# Substitutions across a nanobody interface with ENPP4

The starting design is a nanobody that sits against the human ectoenzyme ENPP4 with all three CDR loops engaged. Structures and changes in binding are predicted here, and none is measured.

Target sequence: LPPKLLLVSFDGFRADYLKNYEFPHLQNFIKEGVLVEHVKNVFITKTFPNHYSIVTGLYEESHGIVANSMYDAVTKKHFSDSNDKDPFWWNEAVPIWVTNQLQENRSSAAAMWPGTDVPIHDTISSYFMNYNSSVSFEERLNNITMWLNNSNPPVTFATLYWEEPDASGHKYGPEDKENMSRVLKKIDDLIGDLVQRLKMLGLWENLNVIITSDHGMTQCSQDRLINLDSCIDHSYYTLIDLSPVAAILPKINRTEVYNKLKNCSPHMNVYLKEDIPNRFYYQHNDRIQPIILVADEGWTIVLNESSQKLGDHGYDNSLPSMHPFLAAHGPAFHKGYKHSTINIVDIYPMMCHILGLKPHPNNGTFGHTKCLLVDQWCI

Starting nanobody: EVQLVESGGGVVQPGRSLRLSCAASGFTFSRYAMYWVRQAPGKGLEWIGNIYHSGSTYYNPSLKSLVTISRDDSTNTLYLQMNSLRAEDTAIYYCARDYWGEARTSFFDYWGKGTLVTVSS

Here is the predicted structure of the unmutated complex.
């Protein structure tokens, strides 16, 4: 039988929540599997880019989903959460579910993972749900387990996405112990339900399961605002994205816009596209705007207003607060092993290995994850 | 202070058309993408469509042939034109302001109070 893999994301699950809150069900999952304590994600540390990086192994500049908000000046196309289904945006890479289901006698299933309801290279996930935030975790899990258990050709790769704790992290901030404890307890209960359902259906022993996330969350404050309108007249540029990485399309000479912005705040870095630090791997795509503004951790770029967010992400990917974790269990994985750090792009070649797929060219390094796997020489 | 006020709702017969308005104040309306969403009785929120500062519009595919979104930046007003109304279009209709750069959180930073549309035969 072909190996099977379920990839689960809980959006905005900051790595150190594991140390700071109680997770009896997740801790049991980890005890019988593996944990990677920090996953260094890609810049910018936003939802769509990092979810696509997990499934393509590519930096954002290479897979083309460079932010949650994008604009193409030539075609006048916009990309956003509510407008994410045009294949134009997704076609610069081939995600693992496409590669998987093109193999003989294999199919892929998806419950809400970003991009899985889009026909990418004219190929949509064999089984999928159209995105709808009102669909409960239980219903998402019911569909995934039904497809894993009852499909012909068999589903060998499945994805499952859940919006928490990201939504609550924005609302309350990660430092709100009372509210975040309640939210994280609910998530741990959902993980318990997931494991119990897989056991009850006879899937648990032969299914590899990865539980991970796209990014963390940092605390914001009304004391840490950068008022963009106090630095530059809004008529000089088109704003494509605002905070914490603003994307600026100049309407006048780019150097003139840059000069108006460069001294705006000591808590914000202003980059011409060619000057974006090489360590971000965030330069070589036309969807990256000519000027970006990168706020310091915990700072919010605003348009002469207060901010409604108490927590945010999108900051420099070197920040530990931006890092998620990865846990995994199944026949491919060791039992009781902890690993300190991998890069988020490393998940893709590992998954390809588990599934017996030839990876497309990518930025991941298989060697970074081989110690998680029972079939590899770790030393 | 940001305010969004919807109007134009009411009782309408099936097959008729209706135009909803959303008056915006307290912010530079022309800089923001604006959204229409609705909530039918006993159901969750349903995205209808949006319009960007550029004038570009995007629609829920199931509604695309039935609705048109427009904006008038000189009067700070957002519009939803609905045609060939059906009983299933009965809902509270909200306008909302985009919260820059968010994904999958269903978080708009400001909402109107909504306007009720009842389509009854």
């Amino acid at each position: 039988l072909p190996p099977k893999l379920l990839l689960v994301s809980f959006d905005g699950f900051r790595a150190d929540y594991l140390k700071n809150y109680e997770f009896p069900h997740l801790q049991n999952f980890i005890k019988e599997g593996v944990l990677v304590e920090h996953v260094k994600n890609v810049f910018i540390t936003k939802t769509f880019p990092n979810h696509y990086s997990i499934v393509t192994g590519l930096y954002e500049e290479s897979h083309g989903i460079v932010a949650n908000s994008m604009y193409d000046a030539v075609t006048k196309k916009h990309f956003s959460d509510s407008n994410d289904k045009d294949p134009f945006w997704w076609n610069e890479a081939v995600p693992i579910w496409v590669t998987n289901q093109l193999q003989e006698n294999r199919s892929s299933a998806a419950a809400m993972w970003p991009g899985t309801d889009v026909p990418i290279h004219d190929t949509i996930s064999s089984y999928f749900m159209n995105y709808n935030s009102s669909v409960s975790f239980e219903e998402r899990l019911n569909n995934i387990t039904m497809w894993l258990n009852n499909s012909n050709p068999p589903v060998t790769f499945a994805t499952l996405y859940w919006e928490e704790p990201d939504a609550s992290g924005h609302k309350y901030g990660p430092e709100d112990k009372e509210n975040m404890s309640r939210v994280l307890k609910k998530i741990d209960d959902l993980i318990g339900d997931l494991v119990q359902r897989l056991k009850m259906l006879g899937l648990w022993e032969n299914l590899n399961v990865i539980i991970t996330s796209d990014h963390g969350m940092t605390q914001c404050s009304q004391d840490r605002l950068i008022n963009l309108d106090s630095c530059i007249d809004h008529s000089y540029y088109t704003l494509i994205d605002l905070s914490p990485v603003a994307a600026i399309l100049p309407k006048i000479n780019r150097t003139e816009v840059y000069n108006k912005l460069k001294n705006c705040s000591p808590h914000m870095n202003v980059y011409l596209k060619e000057d974006i630090p090489n360590r971000f791997y965030y330069q070589h795509n036309d969807r990256i705007q000519p000027i970006i503004l990168v706020a310091d951790e915990g700072w919010t770029i605003v348009l002469n207003e207060s901010s409604q967010k108490l927590g945010d992400h999108g900051y420099d990917n070197s920040l530990p607060s931006m890092h998620p974790f990865l846990a995994a269990h199944g026949p491919a994985f060791h039992k009781g092993y902890k690993h300190s750090t991998i890069n988020i792009v490393d998940i893709y070649p590992m998954m390809c290995h588990i599934l017996g797929l030839k990876p497309h060219p990518n930025n991941g390094t298989f060697g970074h994850t081989k110690c998680l796997l029972v079939d590899q020489w770790c030393i | 202070e940001v305010q969004l006020v919807e109007s134009g709702g009411g009782v309408v017969q099936p097959g008729r058309s209706l135009r909803l308005s959303c008056a915006a104040s307290g912010f530079t309306f022309s800089r923001y993408a604006m959204y229409w969403v609705r909530q039918a009785p006993g159901k969750g929120l349903e995205w209808i469509g949006n319009i960007y500062h550029s004038g570009s519009t995007y629609y829920n595919p199931s509604l695309k042939s039935l609705v048109t979104i427009s904006r008038d930046d000189s009067t700070n007003t957002l519009y939803l034109q609905m045609n060939s109304l059906r009983a299933e279009d009965t809902a509270i209709y909200y306008c909302a302001r985009d919260y820059w750069g968010e994904a999958r959180t269903s978080f708009f930073d400001y909402w109107g109070k909504g306007t009720l549309v009842t389509v009854s035969s």

Numbering is sequential along each chain, with no antibody scheme. In CDR1, R31 pairs with target D229, while CDR2 lies against the target strand carrying H78. CDR3 reaches widest: W100 rests on target L239 through L242, E102 meets target H170 and K309, and R104 lies among aromatic and acidic residues.

## CDR3 and the adjoining end of CDR1

The first candidate carries R104W/T105I in CDR3 and is predicted to bind far worse than the start. R104 lies against target F48, Y131 and Y161 and forms salt bridges with target D81 and D84. Tryptophan keeps the aromatic neighbours but cannot pair with the acids, and I105 loses threonine's contact with target A167. The lost charge is a likely cause, though the substitutions are not separated.

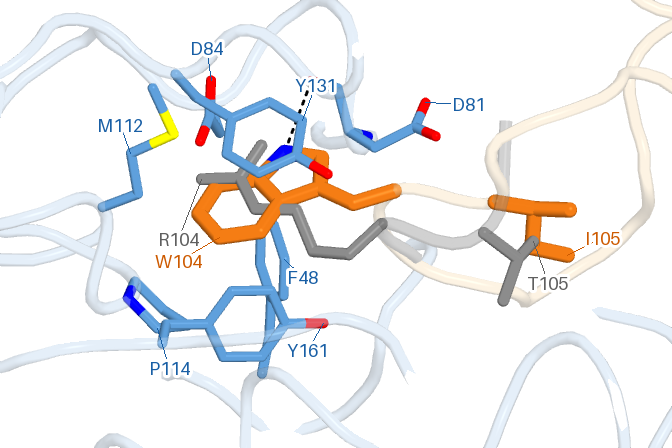
R104W/T105I near target F48, D81, D84, Y131 and Y161, with old side chains in gray, new ones in orange and target residues in blue. The close-ups each come from a single predicted structure, whose polar contacts are dashed; the text follows the consensus of the predictions, so the two can differ.

With Y35H/R97K, in CDR1 and at the base of CDR3, predicted binding is essentially unchanged. The shorter histidine gives up tyrosine's hydrogen bonds to target S80 and S82, and lysine drops arginine's salt bridge to target E305. Either these contacts matter little or opposing effects cancel. The start remains the running best.

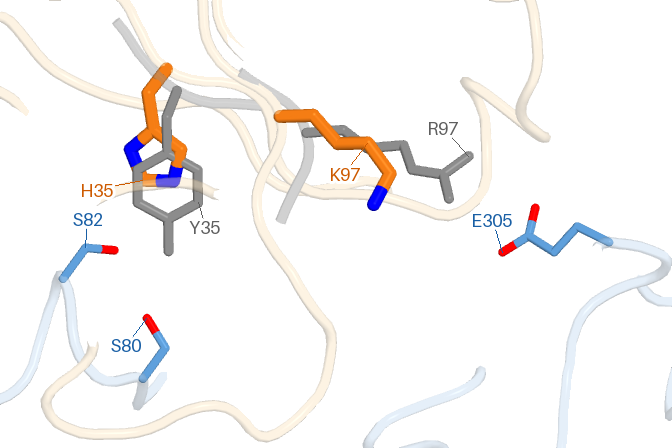
Y35H/R97K with target S80, S82 and E305.

A33S/Y35H, both in CDR1, is predicted to bind better and becomes the running best. Neither alanine nor serine at 33 has a steady target partner, and H35 again only grazes target S82, so the contacts do not explain the gain. If histidine is the helpful change, R97K may have masked it in the previous candidate.

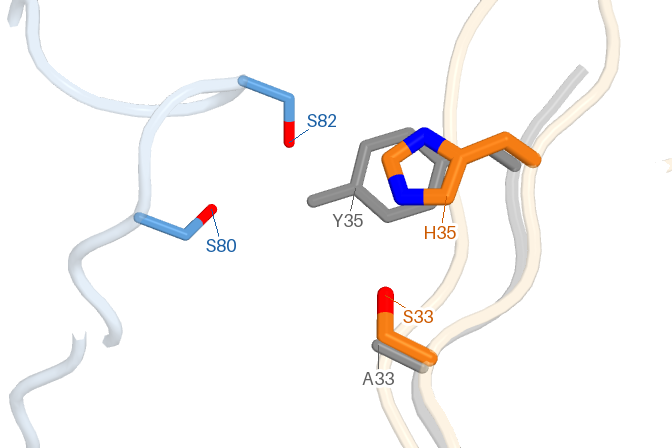
A33S/Y35H with target S80 and S82.

S33A/S106E restores the CDR1 alanine and adds an acid to CDR3, leaving predicted binding about level. S106 hydrogen-bonds to target S133, whereas glutamate only brushes target H170 and K309. Neither binder serine appears essential, although their effects could offset each other. The running best stays.

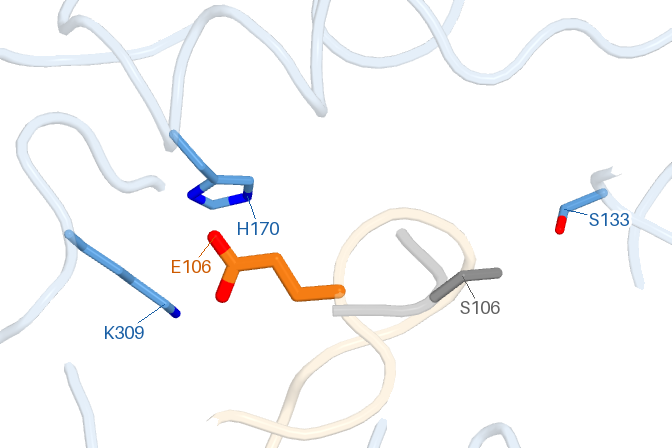
S106E with target S133, H170 and K309.

## CDR2 and the edges of the interface

S33A/Y52H is expected to be a slightly stronger binder. In CDR2, H52 keeps tyrosine's packing against target H78 but loses its hydrogen bond to target S80, while position 33 stays out of contact. Binder Y32 gains contact with target E305, and binder Y58 with target S82, so a small resettling may contribute. The running best is now the start with Y35H/Y52H.

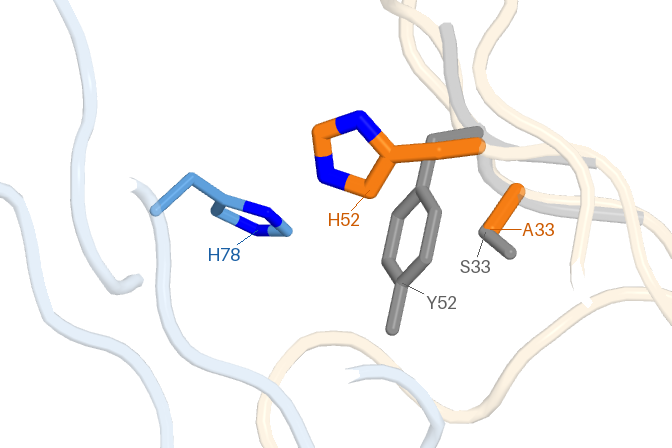
S33A/Y52H with target H78, the old binder overlaid on the new pose.

The CDR2 pair N50E/H52Y makes no appreciable difference to predicted binding. Glutamate hydrogen-bonds to target S82 just as asparagine does, and Y52 recovers its bond to target S80. The packing recently gained by binder Y32 and Y58 disappears, perhaps balancing that recovery. Neither substitution is kept.

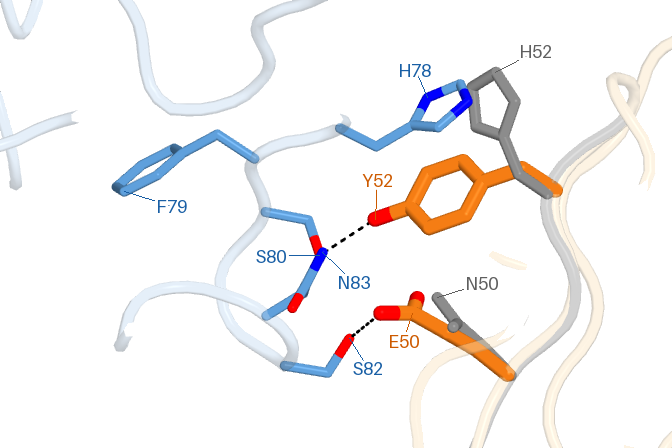
N50E/H52Y with target H78, S80, S82 and N83, the old binder overlaid on the new pose.

For R31F/Y99Q, in CDR1 and CDR3, predicted binding is about the same as for the running best. Phenylalanine forfeits the salt bridge to target D229 but lies against target H234, Y237, L239 and L303, suggesting that broader packing can stand in for the charge pair. Q99 leans on target K309 as tyrosine does. The candidate is set aside.

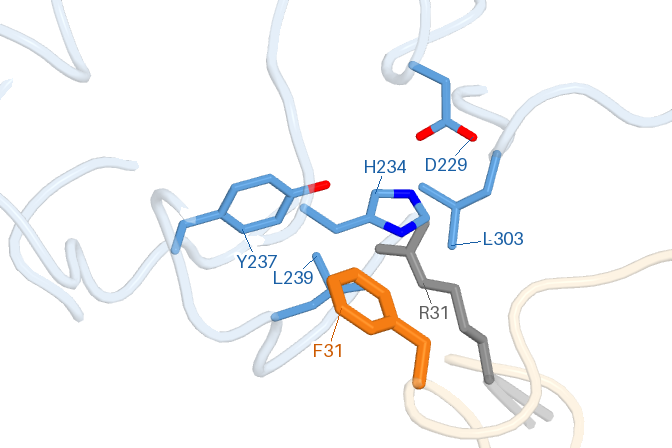
R31F with target D229, H234, Y237, L239 and L303.

Back in CDR2, N50Q/H52Y is predicted to bind slightly worse and is dropped. The longer amide still bonds to target S82, and Y52 again reaches target S80. Nearby, binder Y58 loses its contact with target S82 and its hydrogen bond to target N83, which may account for the small cost.

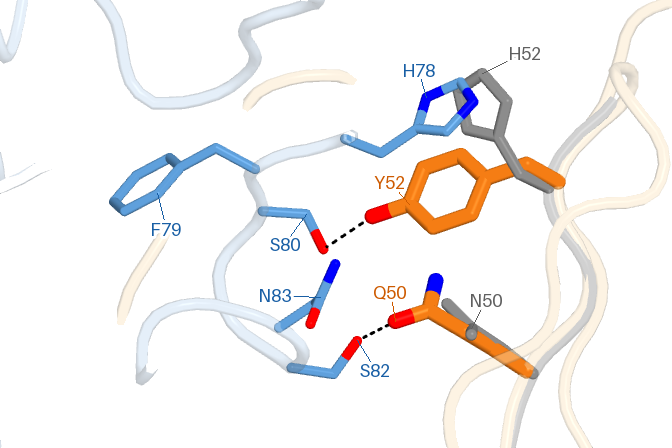
N50Q/H52Y with target H78, S80, S82 and N83, the old binder overlaid on the new pose.

H52Y/F108M/Y110V combines the CDR2 tyrosine with substitutions at the end of CDR3, and predicted binding holds steady. Position 108 has no lasting target contact with either side chain. Valine at 110 loses tyrosine's hydrogen bonds to target S306 and Q308, while Y52 regains target S80 and binder S54 and Y58 engage target H78. Gains in CDR2 may cover the loss, and the running best is unchanged.

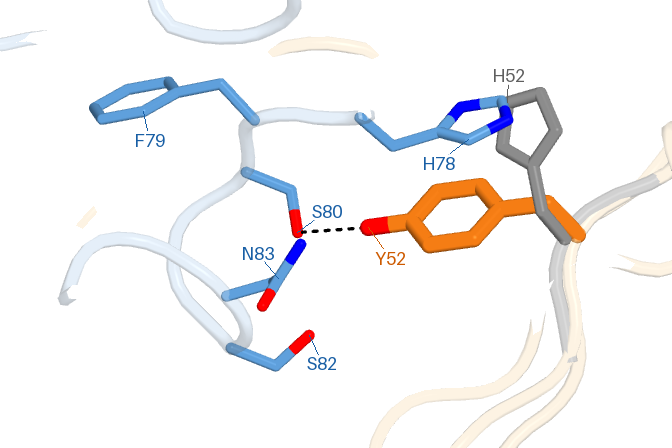
H52Y with target H78, F79, S80, S82 and N83, the old binder overlaid on the new pose.

## The charged surface around CDR3

Predicted binding is slightly improved by H52Y/E102Q. In the running best, E102 pairs with target K46 and bonds to target H170, but also sits near the acidic target D312. Neutral glutamine sheds both attraction and repulsion, only skimming the surface. Y52 recovers target S80, and binder W100 gains a hydrogen bond to the backbone of target L239 and contact with target L303. Any of these could contribute. The running best becomes the start with Y35H/E102Q.

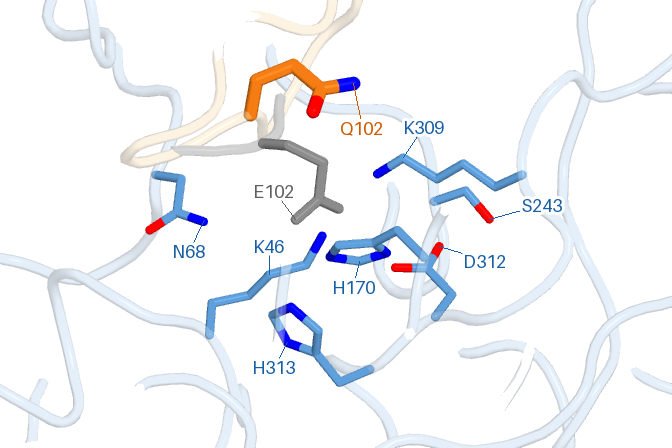
E102Q with target K46, N68, H170, K309 and D312.

Q102E/T105E puts two acids into CDR3 and is predicted to bind about equally well. E102 gains a salt bridge to target K309 and a hydrogen bond to target H170, at the price of approaching target D166 and D312. Where threonine only grazes target D81, E105 rests on target A167 but lies near target E163. Attraction and repulsion plausibly cancel, and the pair is not carried forward.

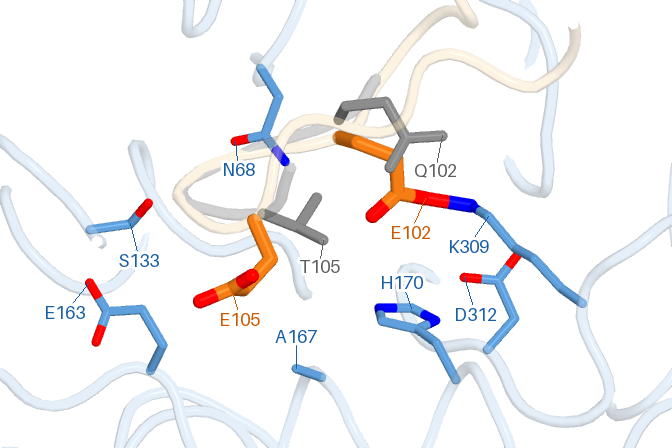
Q102E/T105E with target E163, A167, H170, K309 and D312.

S54D/D98H/Q102E, spanning CDR2 and CDR3, is expected to be a far stronger binder. D54 keeps serine's hydrogen bond to target H78, and a carboxylate may be the better partner for that histidine. H98 lightly touches target S80 where aspartate has no steady contact, and removing an acid may suit the neighbourhood of target D81. E102 regains its salt bridge to target K309, still near target D312, and binder N50 and Y52 gain hydrogen bonds to target N83.

Because Q102E brings no gain alongside T105E, positions 54 and 98 are the likelier sources, but neither is isolated. The running best is now the start with Y35H/S54D/D98H.

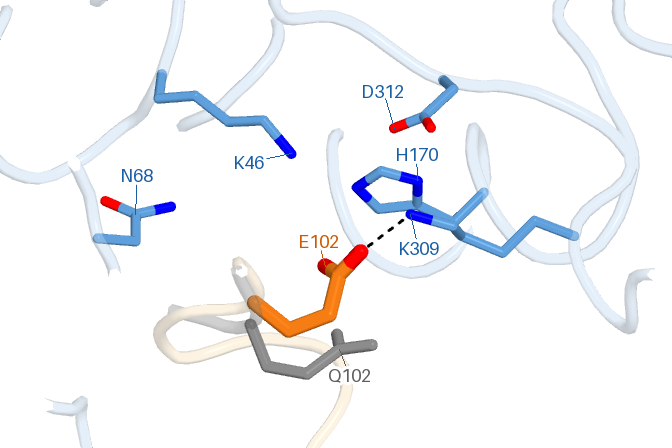
Q102E with target K46, N68, H170, K309 and D312.

## Around target H234, H78 and A167

S30D/D54T/G55D, in CDR1 and CDR2, slightly reduces predicted binding and is not kept. D30 adds a hydrogen bond to target H234 that serine lacks, T54 keeps the bond to target H78 while touching target Y71, and position 55 remains out of contact. These local changes look harmless. The cost may lie elsewhere, as binder W47 leaves target S82 and binder W100 loses its bond to target L239 and its contact with target L303.

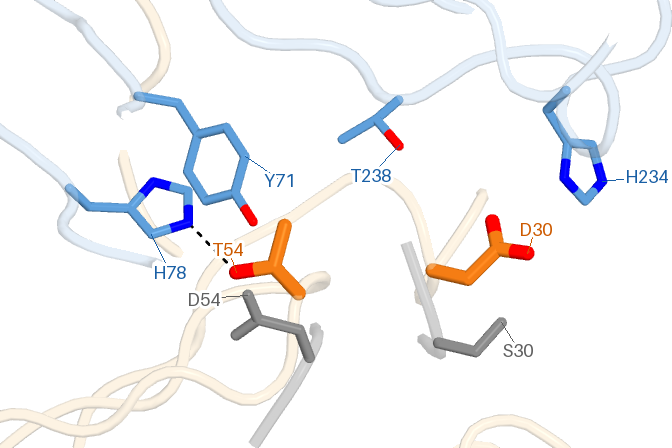
S30D and D54T with target Y71, H78, H234 and T238.

R31L/Y52T/T105M alters every CDR and is expected to be a much weaker binder. Of arginine's partners, L31 retains only target H234, without the broad packing seen for phenylalanine. T52 still touches target H78 but loses the hydrogen bonds to target S80 and N83. M105 keeps target A167 but gives up threonine's packing against target E163 and D166 and its hydrogen bond to the latter. Polar contacts vanish at each site, so no single substitution can be blamed. The running best stands.

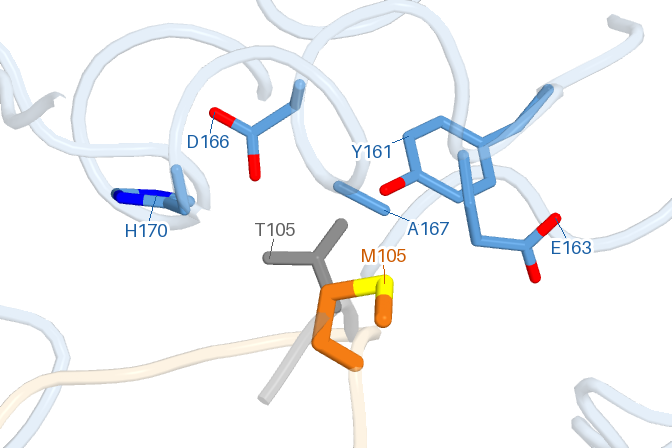
T105M with target Y161, E163, D166, A167 and H170.

With T28D/D54T/G55D, in CDR1 and CDR2, predicted binding is slightly reduced. Position 28 only brushes target H234 before and after, T54 again adds packing against target Y71 and H78, and D55 finds no partner. Binder W47 and W100 lose the same contacts as with S30D/D54T/G55D. This points to the shared D54T/G55D pair, without showing which member matters, and the candidate is dropped.

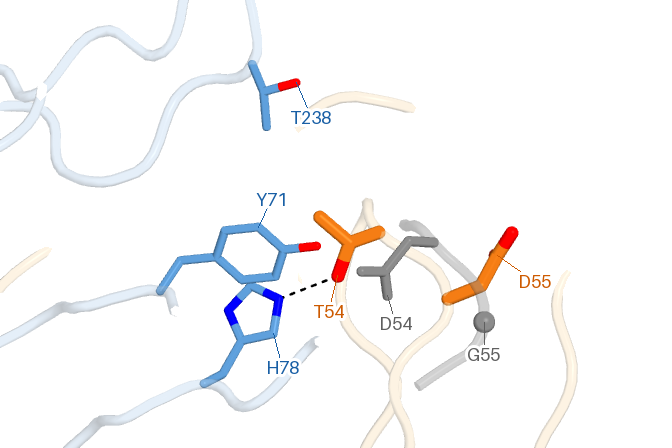
D54T and G55D with target Y71, H78 and T238.

## The whole interface

The best design overall carries Y35H/S54D/D98H and is predicted to bind far better than the start, with a confidently modelled interface.

Final nanobody: EVQLVESGGGVVQPGRSLRLSCAASGFTFSRYAMHWVRQAPGKGLEWIGNIYHDGSTYYNPSLKSLVTISRDDSTNTLYLQMNSLRAEDTAIYYCARHYWGEARTSFFDYWGKGTLVTVSS

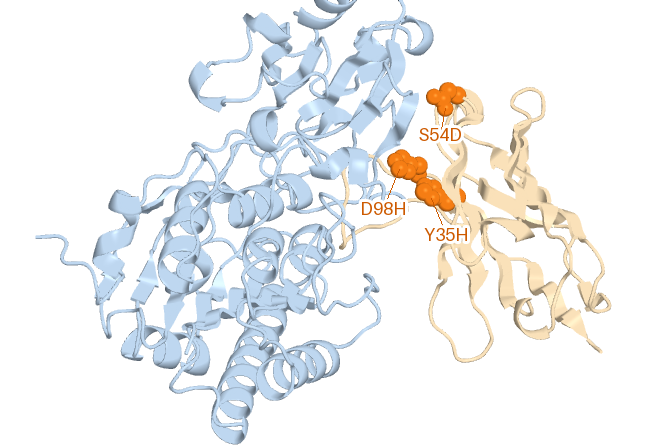
The final complex, with the target in pale blue, the binder in pale orange and the Y35H/S54D/D98H side chains as orange spheres.

The predictions favor a binder whose CDR3 carries much of the interface. Arginine at 104 suits the aromatic patch beside target D81 and D84, and a small polar threonine at 105 fits against target D166. Binder W100, G101 and A103 add packing and backbone hydrogen bonds, though no substitution tests them. Position 102 faces mixed charges and accepts glutamate or glutamine.

Along target H78 to N83, the predictions favor an aromatic ring at binder position 52 and aspartate at 54, together with histidines at 35 and 98, each supported only in combination with other substitutions. Binder position 31 appears to need either arginine's charge pair or a broad aromatic face, while 99, 106, 108 and 110 seem more tolerant.

The combinations to avoid for predicted binding are R104W/T105I and R31L/Y52T/T105M, which give up salt bridges and polar contacts for mostly hydrophobic side chains, and, more mildly, D54T/G55D and N50Q/H52Y in CDR2.